# Fitting a minibinder to a DUF6966 domain

How do you hold on to a surface that is mostly polar? Charged and hydrogen-bonding groups are already well served by water, so a binder must offer good replacements for the water it displaces. That was the problem posed by this site on a DUF6966 domain-containing protein from Sphingomonadaceae, where polar helices lay beside loops carrying glycines, a methionine and a tryptophan. Every structure and binding effect described here was computed, not measured.

The target sequence: MDGLEAVAEALEQARRLLVDHGDRSTAPRLSALEERLRRGDESALASVVSEATGGMGSLNDRWLCRENGDEVEQHETSAVNKRLTKLVRDIEVKARSAAAKHNVSLVR

The starting binder, a 73-residue minibinder: SSEEDIRRAKEILEKARREFLGTEEGREVYEDLEMLIEKAEDYYEKGKPREEILNFLRLVEIIFEEFRRRLRQ

Co-folded model of the target and the binder:
């Protein structure tokens, strides 16, 4: 299970941040990936990297702000998004490391 | 073109640098704009479609104009 639990833990932190700010669209996908990783399903790593590096609709595409209807106050928007950005980067790094250890092919 | 879109967003960032840095809130808004442009540049370097790059750049415009309006109050 080398690194899979660390990836699941990193996903959980991002999911909790999103739920805390009203996200109901991205969080279920992250929860599903967390469950797969905790069961040892290393094929989930490709999906995790896609979420952390992808475009439209991915975790990487998220910016929490009131203008998008998210539950975030104006004064906390910068701090929340700085934290989300750090979490997404951490997810990518951990997922790529685990994928290398398990020889999982990734979409670049 | 995506290069032109990014250049326009950088012009907005320069305006924010001149107008927003007088307060802590303005500095934080400036940093958010900077982060959004960096995300757009990363997508551009990865060859993502223009529409995906524009999603970040539209937020630059929206956030800049909203904060500038509040400053004029």
């Amino acid at each position: 299970m080398d690194g899979l639990e660390a990836v699941a833990e990193a996903l959980e932190q991002a999911r909790r941040l999103l739920v805390d700010h009203g996200d109901r669209s991205t969080a279920p996908r992250l929860s599903a990936l967390e469950e797969r990783l905790r069961r040892g399903d290393e094929s989930a790593l490709a999906s995790v990297v896609s979420e952390a590096t992808g475009g439209m609709g991915s975790l990487n595409d998220r910016w929490l702000c009131r203008e998008n209807g998210d539950e975030v106050e104006q004064h906390e928007t910068s701090a929340v998004n700085k934290r989300l950005t750090k979490l997404v980067r951490d997810i990518e790094v951990k997922a790529r490391s685990a994928a290398a250890k398990h020889n999982v092919s990734l979409v670049r | 073109s995506s290069e032109e879109d990014i250049r326009r967003a950088k012009e907005i960032l320069e305006k924010a640098r001149r107008e927003f840095l007088g307060t802590e809130e303005g500095r934080e808004v400036y940093e958010d704009l900077e982060m959004l442009i960096e995300k757009a540049e990363d997508y551009y370097e990865k060859g993502k479609p223009r529409e995906e790059i524009l999603n970040f750049l539209r937020l630059v415009e929206i956030i800049f104009e909203e904060f500038r309006r509040r400053l004029r109050q």

The binder met the target with its second and third helices. Its Asp32, Met35, Leu36, Lys39 and Leu59 gathered around the target's Trp63, while its Glu31 formed a salt bridge with the target's Lys82. A script chose the edits, applying them each time to the best design so far, which we'll call the baseline.

## Asn55 to His

The first design changed the binder's Asn55 to His, and the predicted effect was positive. From the third helix, the asparagine had only grazed the target's Met56 and Asp61. Histidine packed against Asp61 and hydrogen-bonded to its backbone. The larger side chain probably bridged a gap that asparagine had left open. His55 entered the baseline.

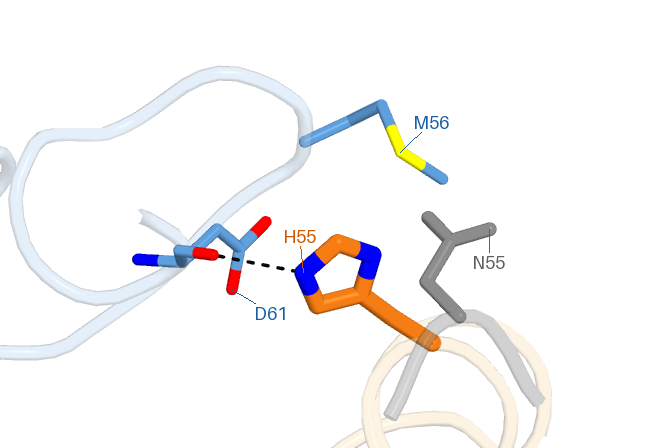
Asn55 to His beside the target's Met56 and Asp61, with the old side chain in gray, the new one in orange and target residues in blue. Here and below, any dashes link polar atoms that lie close in one sampled model; the discussion ignores those that don't recur across predictions.

## Gly22 to Glu and His55 to Asn

With Gly22 to Glu and His55 to Asn, predicted affinity was lower. Position 22, in a binder loop, had no lasting contact with the target either way. Restoring Asn55 gave up the packing and backbone hydrogen bond at the target's Asp61, and the binder's Tyr43 lost its bond to that aspartate too. The reversal was the likelier cause, although replacing a flexible glycine may have mattered. The baseline stayed.

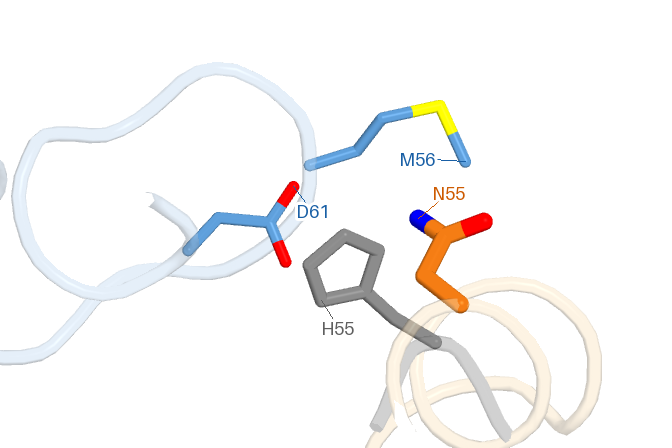
His55 to Asn, shown with the target's Met56 and Asp61.

## Glu28 to Asp, Asp42 to Glu and His55 to Met

Next came Glu28 to Asp, Asp42 to Glu and His55 to Met, which together ranked lower in the prediction. On the binder's second helix, Glu28 had brushed the target's His75 and Ser78, and Asp42 had made no steady contact. Methionine could not supply histidine's side-chain hydrogen bond, but without a reliable model of this complex, no single edit could be blamed. None was kept.

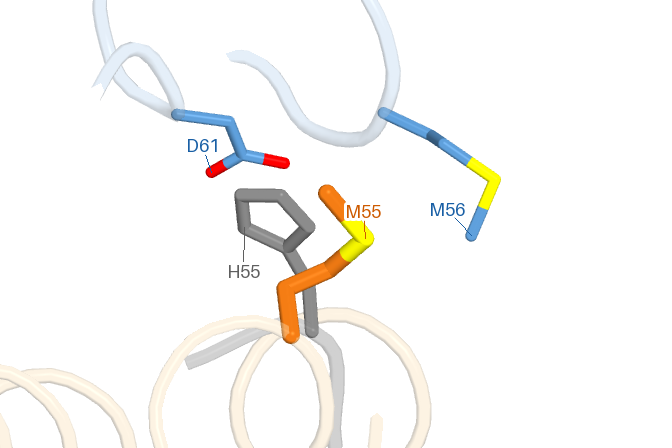
His55 to Met, with the target's Met56 and Asp61 nearby.

## Asp32 to Glu, Asp42 to Glu and His55 to Met

Combining Asp32 to Glu, Asp42 to Glu and His55 to Met was predicted to be harmful. The binder's Asp32 had packed against the target's Trp63 and Ser78, hydrogen-bonding to the serine. The longer glutamate instead bonded to Trp63 and Gln74 and packed against Trp63 and Thr77.

Met55 lay against the target's Met56 and Asp61 without the backbone bond, and Glu42 made no steady contact. Elsewhere, the binder's Glu28, Val29 and Met35 gained packing, while its Lys39 and Tyr43 lost contacts. With so much exchanged, the cause was unclear, and the baseline held.

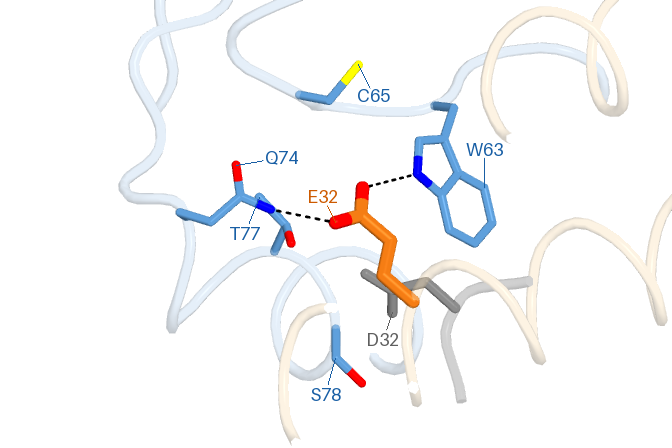
Asp32 to Glu among the target's Trp63, Cys65, Gln74, Thr77 and Ser78.

## Asp32 to Glu and Glu66 to Lys

The design with Asp32 to Glu and Glu66 to Lys came out ahead in the prediction. The binder's Glu32 again reached the target's Trp63 and Gln74, with the same gains and losses around it, though it sat near the like charge of the target's Glu67.

Now look at the third helix. The binder's Glu66 had hardly touched Glu67, whereas lysine packed against it and formed a salt bridge. A positive charge plausibly suited this acidic spot and may also have offset the repulsion from Glu32. The edits could not be credited separately, and both were carried forward.

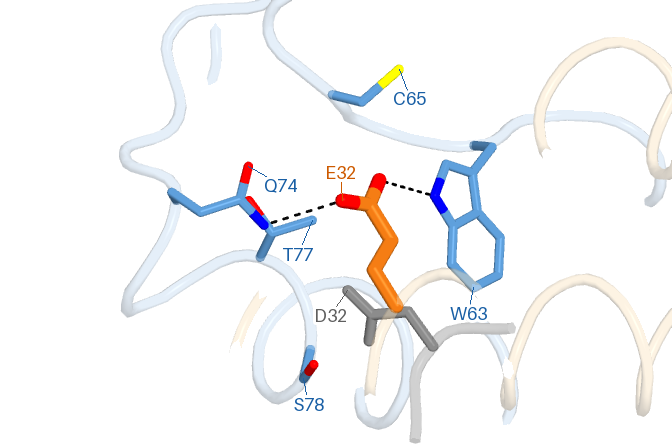
Asp32 to Glu, drawn with the target's Trp63, Cys65, Gln74, Thr77 and Ser78.

## Leu36 to Phe

Leu36 to Phe was predicted to be very harmful. The binder's leucine had packed against the target's Trp63 from the second helix, and the variant yielded no dependable pose. An aromatic ring might seem a natural partner for tryptophan, but it is wider and more rigid than leucine and may not have fitted. Leu36 stayed.

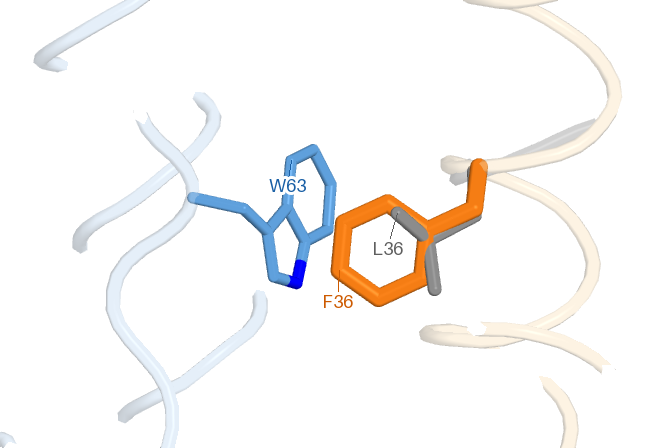
Leu36 to Phe beside the target's Trp63, with the variant laid onto the earlier design's pose.

## Glu25 to Asp

After Glu25 to Asp, predicted affinity was much lower. Glu25, on the binder's second helix, had formed a salt bridge with the target's Arg66. Aspartate lost that bridge and packed against the target's Gln74 instead. The binder's Lys39 gained a hydrogen bond to the target's Asn60, while its Met35 lost packing against the target's Asn81. The charge was unchanged, so the shorter reach was a plausible explanation. The edit was dropped.

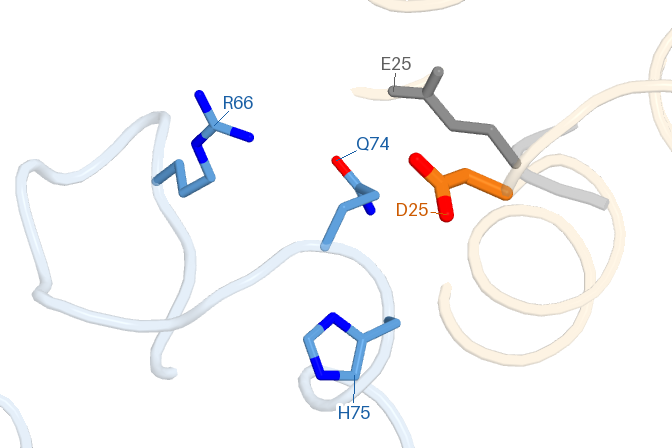
Glu25 to Asp, shown with the target's Arg66, Gln74 and His75.

## Glu31 to Pro, Glu32 to Met and Tyr43 to Trp

A design carrying Glu31 to Pro, Glu32 to Met and Tyr43 to Trp ranked far lower in the prediction, and it could not be placed with confidence. Consider what these second-helix residues had been doing. Glu31 had paired with the target's Lys82, Glu32 had bonded to its Trp63 and Gln74, and Tyr43 had bonded to its Gly54, Asn60 and Asp61. The edits removed both carboxylates and the hydroxyl, and proline tends to disrupt a helix. Any of these could have contributed, and all were discarded.

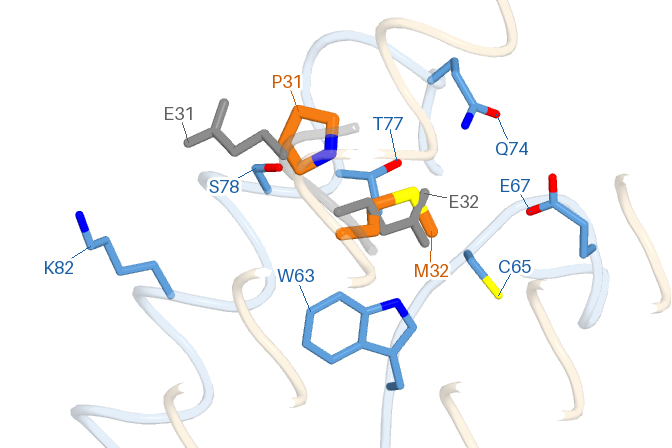
Glu32 to Met and Glu31 to Pro, with the target's Trp63, Cys65, Glu67, Gln74, Thr77, Ser78 and Lys82.

## Glu25 to Ala and Glu32 to Gln

For Glu25 to Ala with Glu32 to Gln, the predicted effect was strongly negative. The binder's Ala25 lost the bridge to the target's Arg66 and merely skimmed Gln74. Its Gln32 kept the bond to the target's Trp63 and added a backbone bond with Ser78, but lost the one to Gln74. Removing the like charge near the target's Glu67 did not rescue the design. Both replacements of Glu25 had now broken the same bridge, a suggestive pattern, though Gln32 may have shared the blame. The baseline was unchanged.

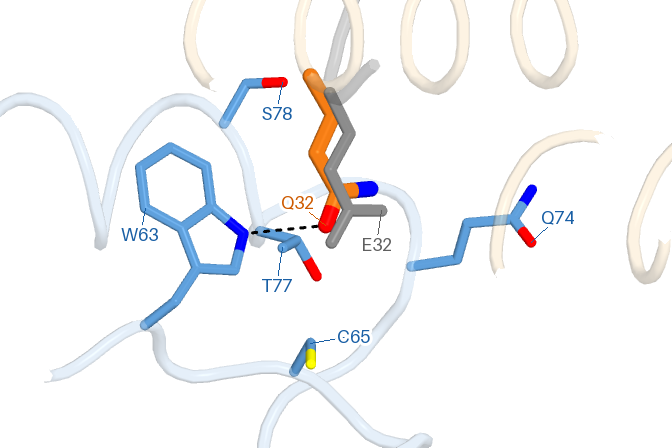
Glu32 to Gln among the target's Trp63, Cys65, Gln74, Thr77 and Ser78.

## Phe56 to Asn

Changing Phe56 to Asn left the design far behind in the prediction. From the binder's third helix, the ring had packed against the target's Asp61. Asparagine could in principle hydrogen-bond to an aspartate, yet no convincing pose emerged. The ring's bulk probably mattered, either at the interface or in supporting the binder's own helices. Phe56 was retained.

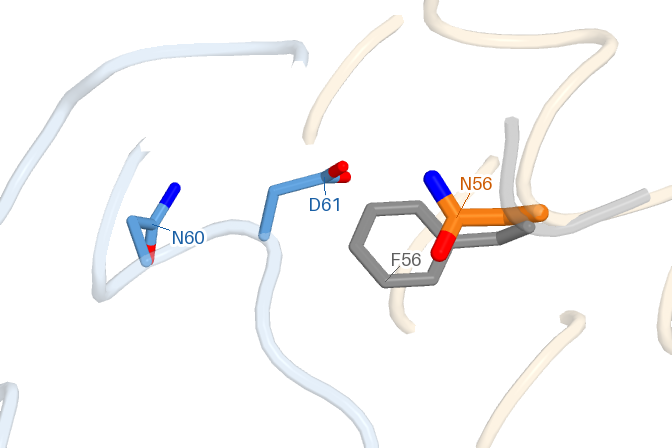
Phe56 to Asn beside the target's Asn60 and Asp61.

## Glu28 to Asp and Asp42 to Glu

Glu28 to Asp and Asp42 to Glu, taken together, were predicted to be helpful. The binder's Glu28 had packed against the target's His75, and the shorter aspartate touched both His75 and Gln74. Position 42 still had no steady partner, though glutamate generally favors a helix more than aspartate does. Either effect could have helped. Notice that this pair had ranked lower when combined with Met55 on an earlier baseline, so context mattered. Both edits were kept.

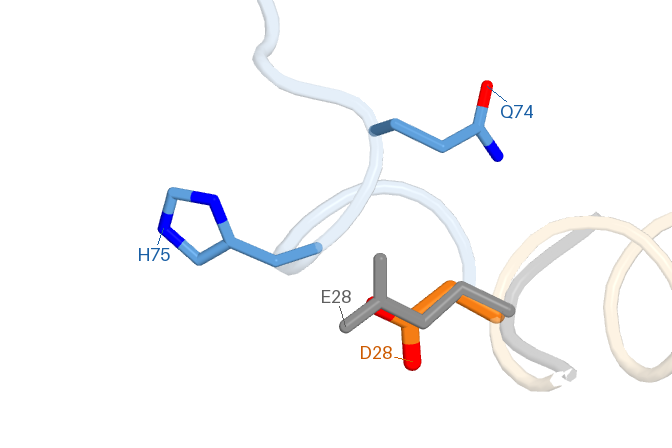
Glu28 to Asp next to the target's Gln74 and His75.

## Lys39 to Met

With Lys39 to Met, predicted affinity fell sharply. The lysine, on the binder's second helix, had hydrogen-bonded to the backbone of the target's Asn60, something methionine's side chain cannot do. The binder adopted a different pose, with Met39 against the target's Lys86, Arg89 and Asp90. This suggested that the lysine helped set the binder's position, and it remained in the baseline.

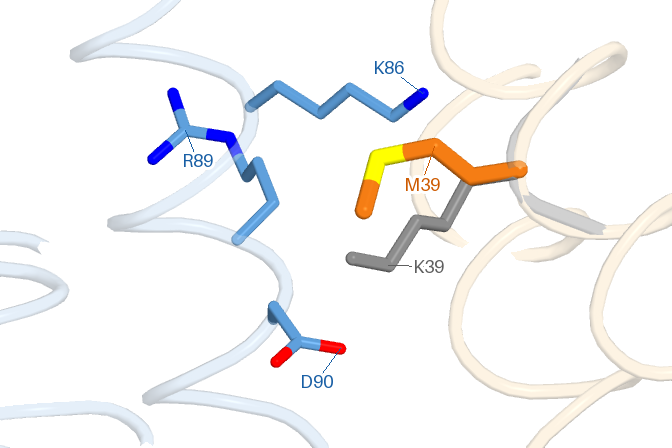
Lys39 to Met with the target's Lys86, Arg89 and Asp90, the old binder laid onto the new pose.

## Glu52 to Gln, Leu54 to Arg and His55 to Met

Three edits on the third helix, Glu52 to Gln, Leu54 to Arg and His55 to Met, ranked higher in the prediction. The binder's Glu52 had simply rested on the target's Gly55. Glutamine packed against Gly55 and Met56 and hydrogen-bonded to Asp61 and the backbone of Gly54. Its amide can donate hydrogen bonds, which a charged glutamate cannot.

The binder's Met55 traded histidine's backbone bond for packing against the target's Met56, while still touching Asp61. Position 54 made no steady contact before or after. The binder's Leu59 gained packing against the target's Cys65, and its Tyr43 lost the bond to Gly54. Met55 had appeared in two lower-ranking designs, so perhaps Gln52 now supplied the polar contact it lacked. No edit was isolated, and all three entered the baseline.

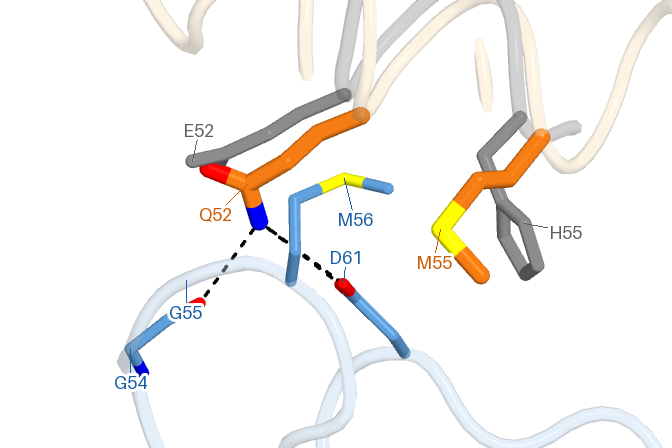
Glu52 to Gln and His55 to Met against the target's Gly54, Gly55, Met56 and Asp61.

## Asp28 to Glu and Leu59 to Lys

Asp28 to Glu with Leu59 to Lys came out far behind in the prediction. The binder's position 28 kept the same partners. On its third helix, Leu59 had packed against the target's Trp63 and Cys65. Lysine still touched Trp63 but left Cys65, forming a salt bridge and a backbone hydrogen bond with Asp61.

Despite these and other new polar contacts, the binder's Lys39, Tyr43 and Lys48 lost hydrogen bonds to the target's Asn60, Asp61 and Thr53, respectively. A charge in this nonpolar spot probably cost more than its salt bridge repaid. Neither edit was kept.

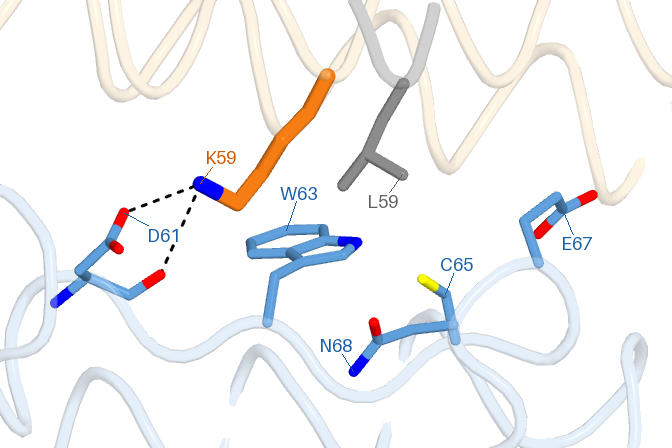
Leu59 to Lys among the target's Asp61, Trp63, Cys65, Glu67 and Asn68.

## Leu36 to Tyr

The predicted effect of Leu36 to Tyr was strongly negative. The binder's leucine had packed against the target's Trp63, and with tyrosine there was no trustworthy pose. As with phenylalanine, the likely trouble was a ring too bulky for the space. The baseline kept its leucine.

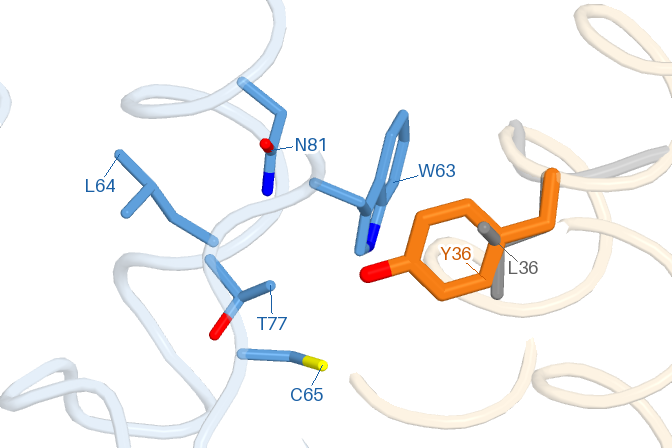
Leu36 to Tyr with the target's Trp63, Leu64, Cys65, Thr77 and Asn81, the variant laid onto the earlier design's pose.

## Leu36 to Phe and Leu59 to Ser

Pairing Leu36 to Phe with Leu59 to Ser was predicted to be very harmful. Both binder leucines had touched the target's Trp63, and Leu59 had also touched Cys65. Shrinking one did not compensate for enlarging the other, and the pose was again uncertain. Since Phe36 had already fared badly alone, this said little about serine itself. Both edits were rejected.

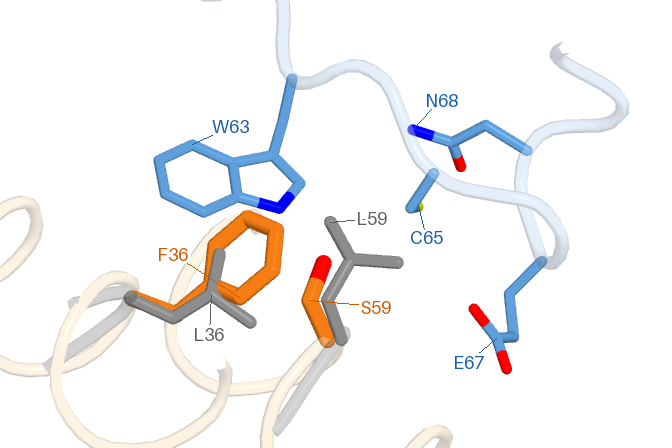
Leu59 to Ser and Leu36 to Phe with the target's Trp63, Cys65, Glu67 and Asn68, the variant laid onto the earlier design's pose.

## What this target wants from a binder

The best design was the baseline reached with Glu52 to Gln, Leu54 to Arg and His55 to Met, which also carried Asp28, Glu32, Glu42 and Lys66. It ranked far higher than the start in the prediction, with a confidently modelled interface.

Its sequence: SSEEDIRRAKEILEKARREFLGTEEGRDVYEELEMLIEKAEEYYEKGKPREQIRMFLRLVEIIFEKFRRRLRQ

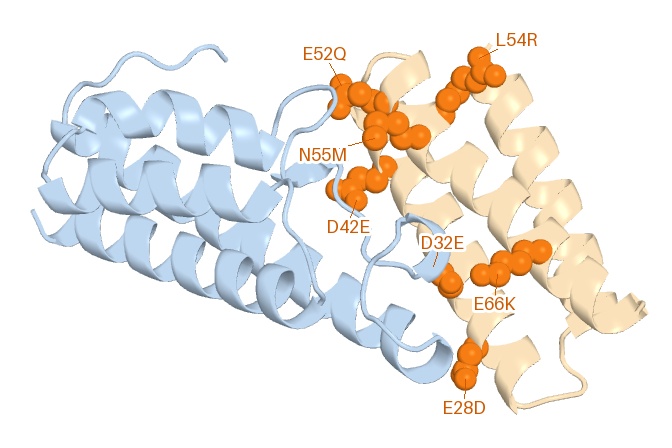
The whole final complex, with the target in pale blue, the binder in pale orange and side chains that differ from the start as orange spheres.

At the center, the predictions favored flexible, nonpolar side chains around the target's Trp63, supplied by the binder's Met35, Leu36 and Leu59. Around the target's Gly54 to Asp61 stretch, they favored hydrogen-bond donors at binder positions 39, 43 and 52, here lysine, tyrosine and glutamine. Phe56 provided bulk, and Met55 was favored only in the design that also carried Gln52 and Arg54.

Toward the edges, the favored designs paired the binder's Lys66 with the target's Glu67 and its Glu31 with the target's Lys82. They placed the binder's Glu32 against the target's Trp63 and Gln74, and its Asp28 against Gln74 and His75. Glutamate was also preferred at binder position 25, although its bridge to Arg66 was not a steady feature of the final model.

The predictions argued against aromatic rings at binder position 36, a shorter side chain at 25, methionine at 39 and a small polar residue at 56. Less directly, they argued against charge at 59 and proline at 31. Overall, they favored close nonpolar packing on the tryptophan, surrounded by polar groups with the right reach and chemistry for their partners.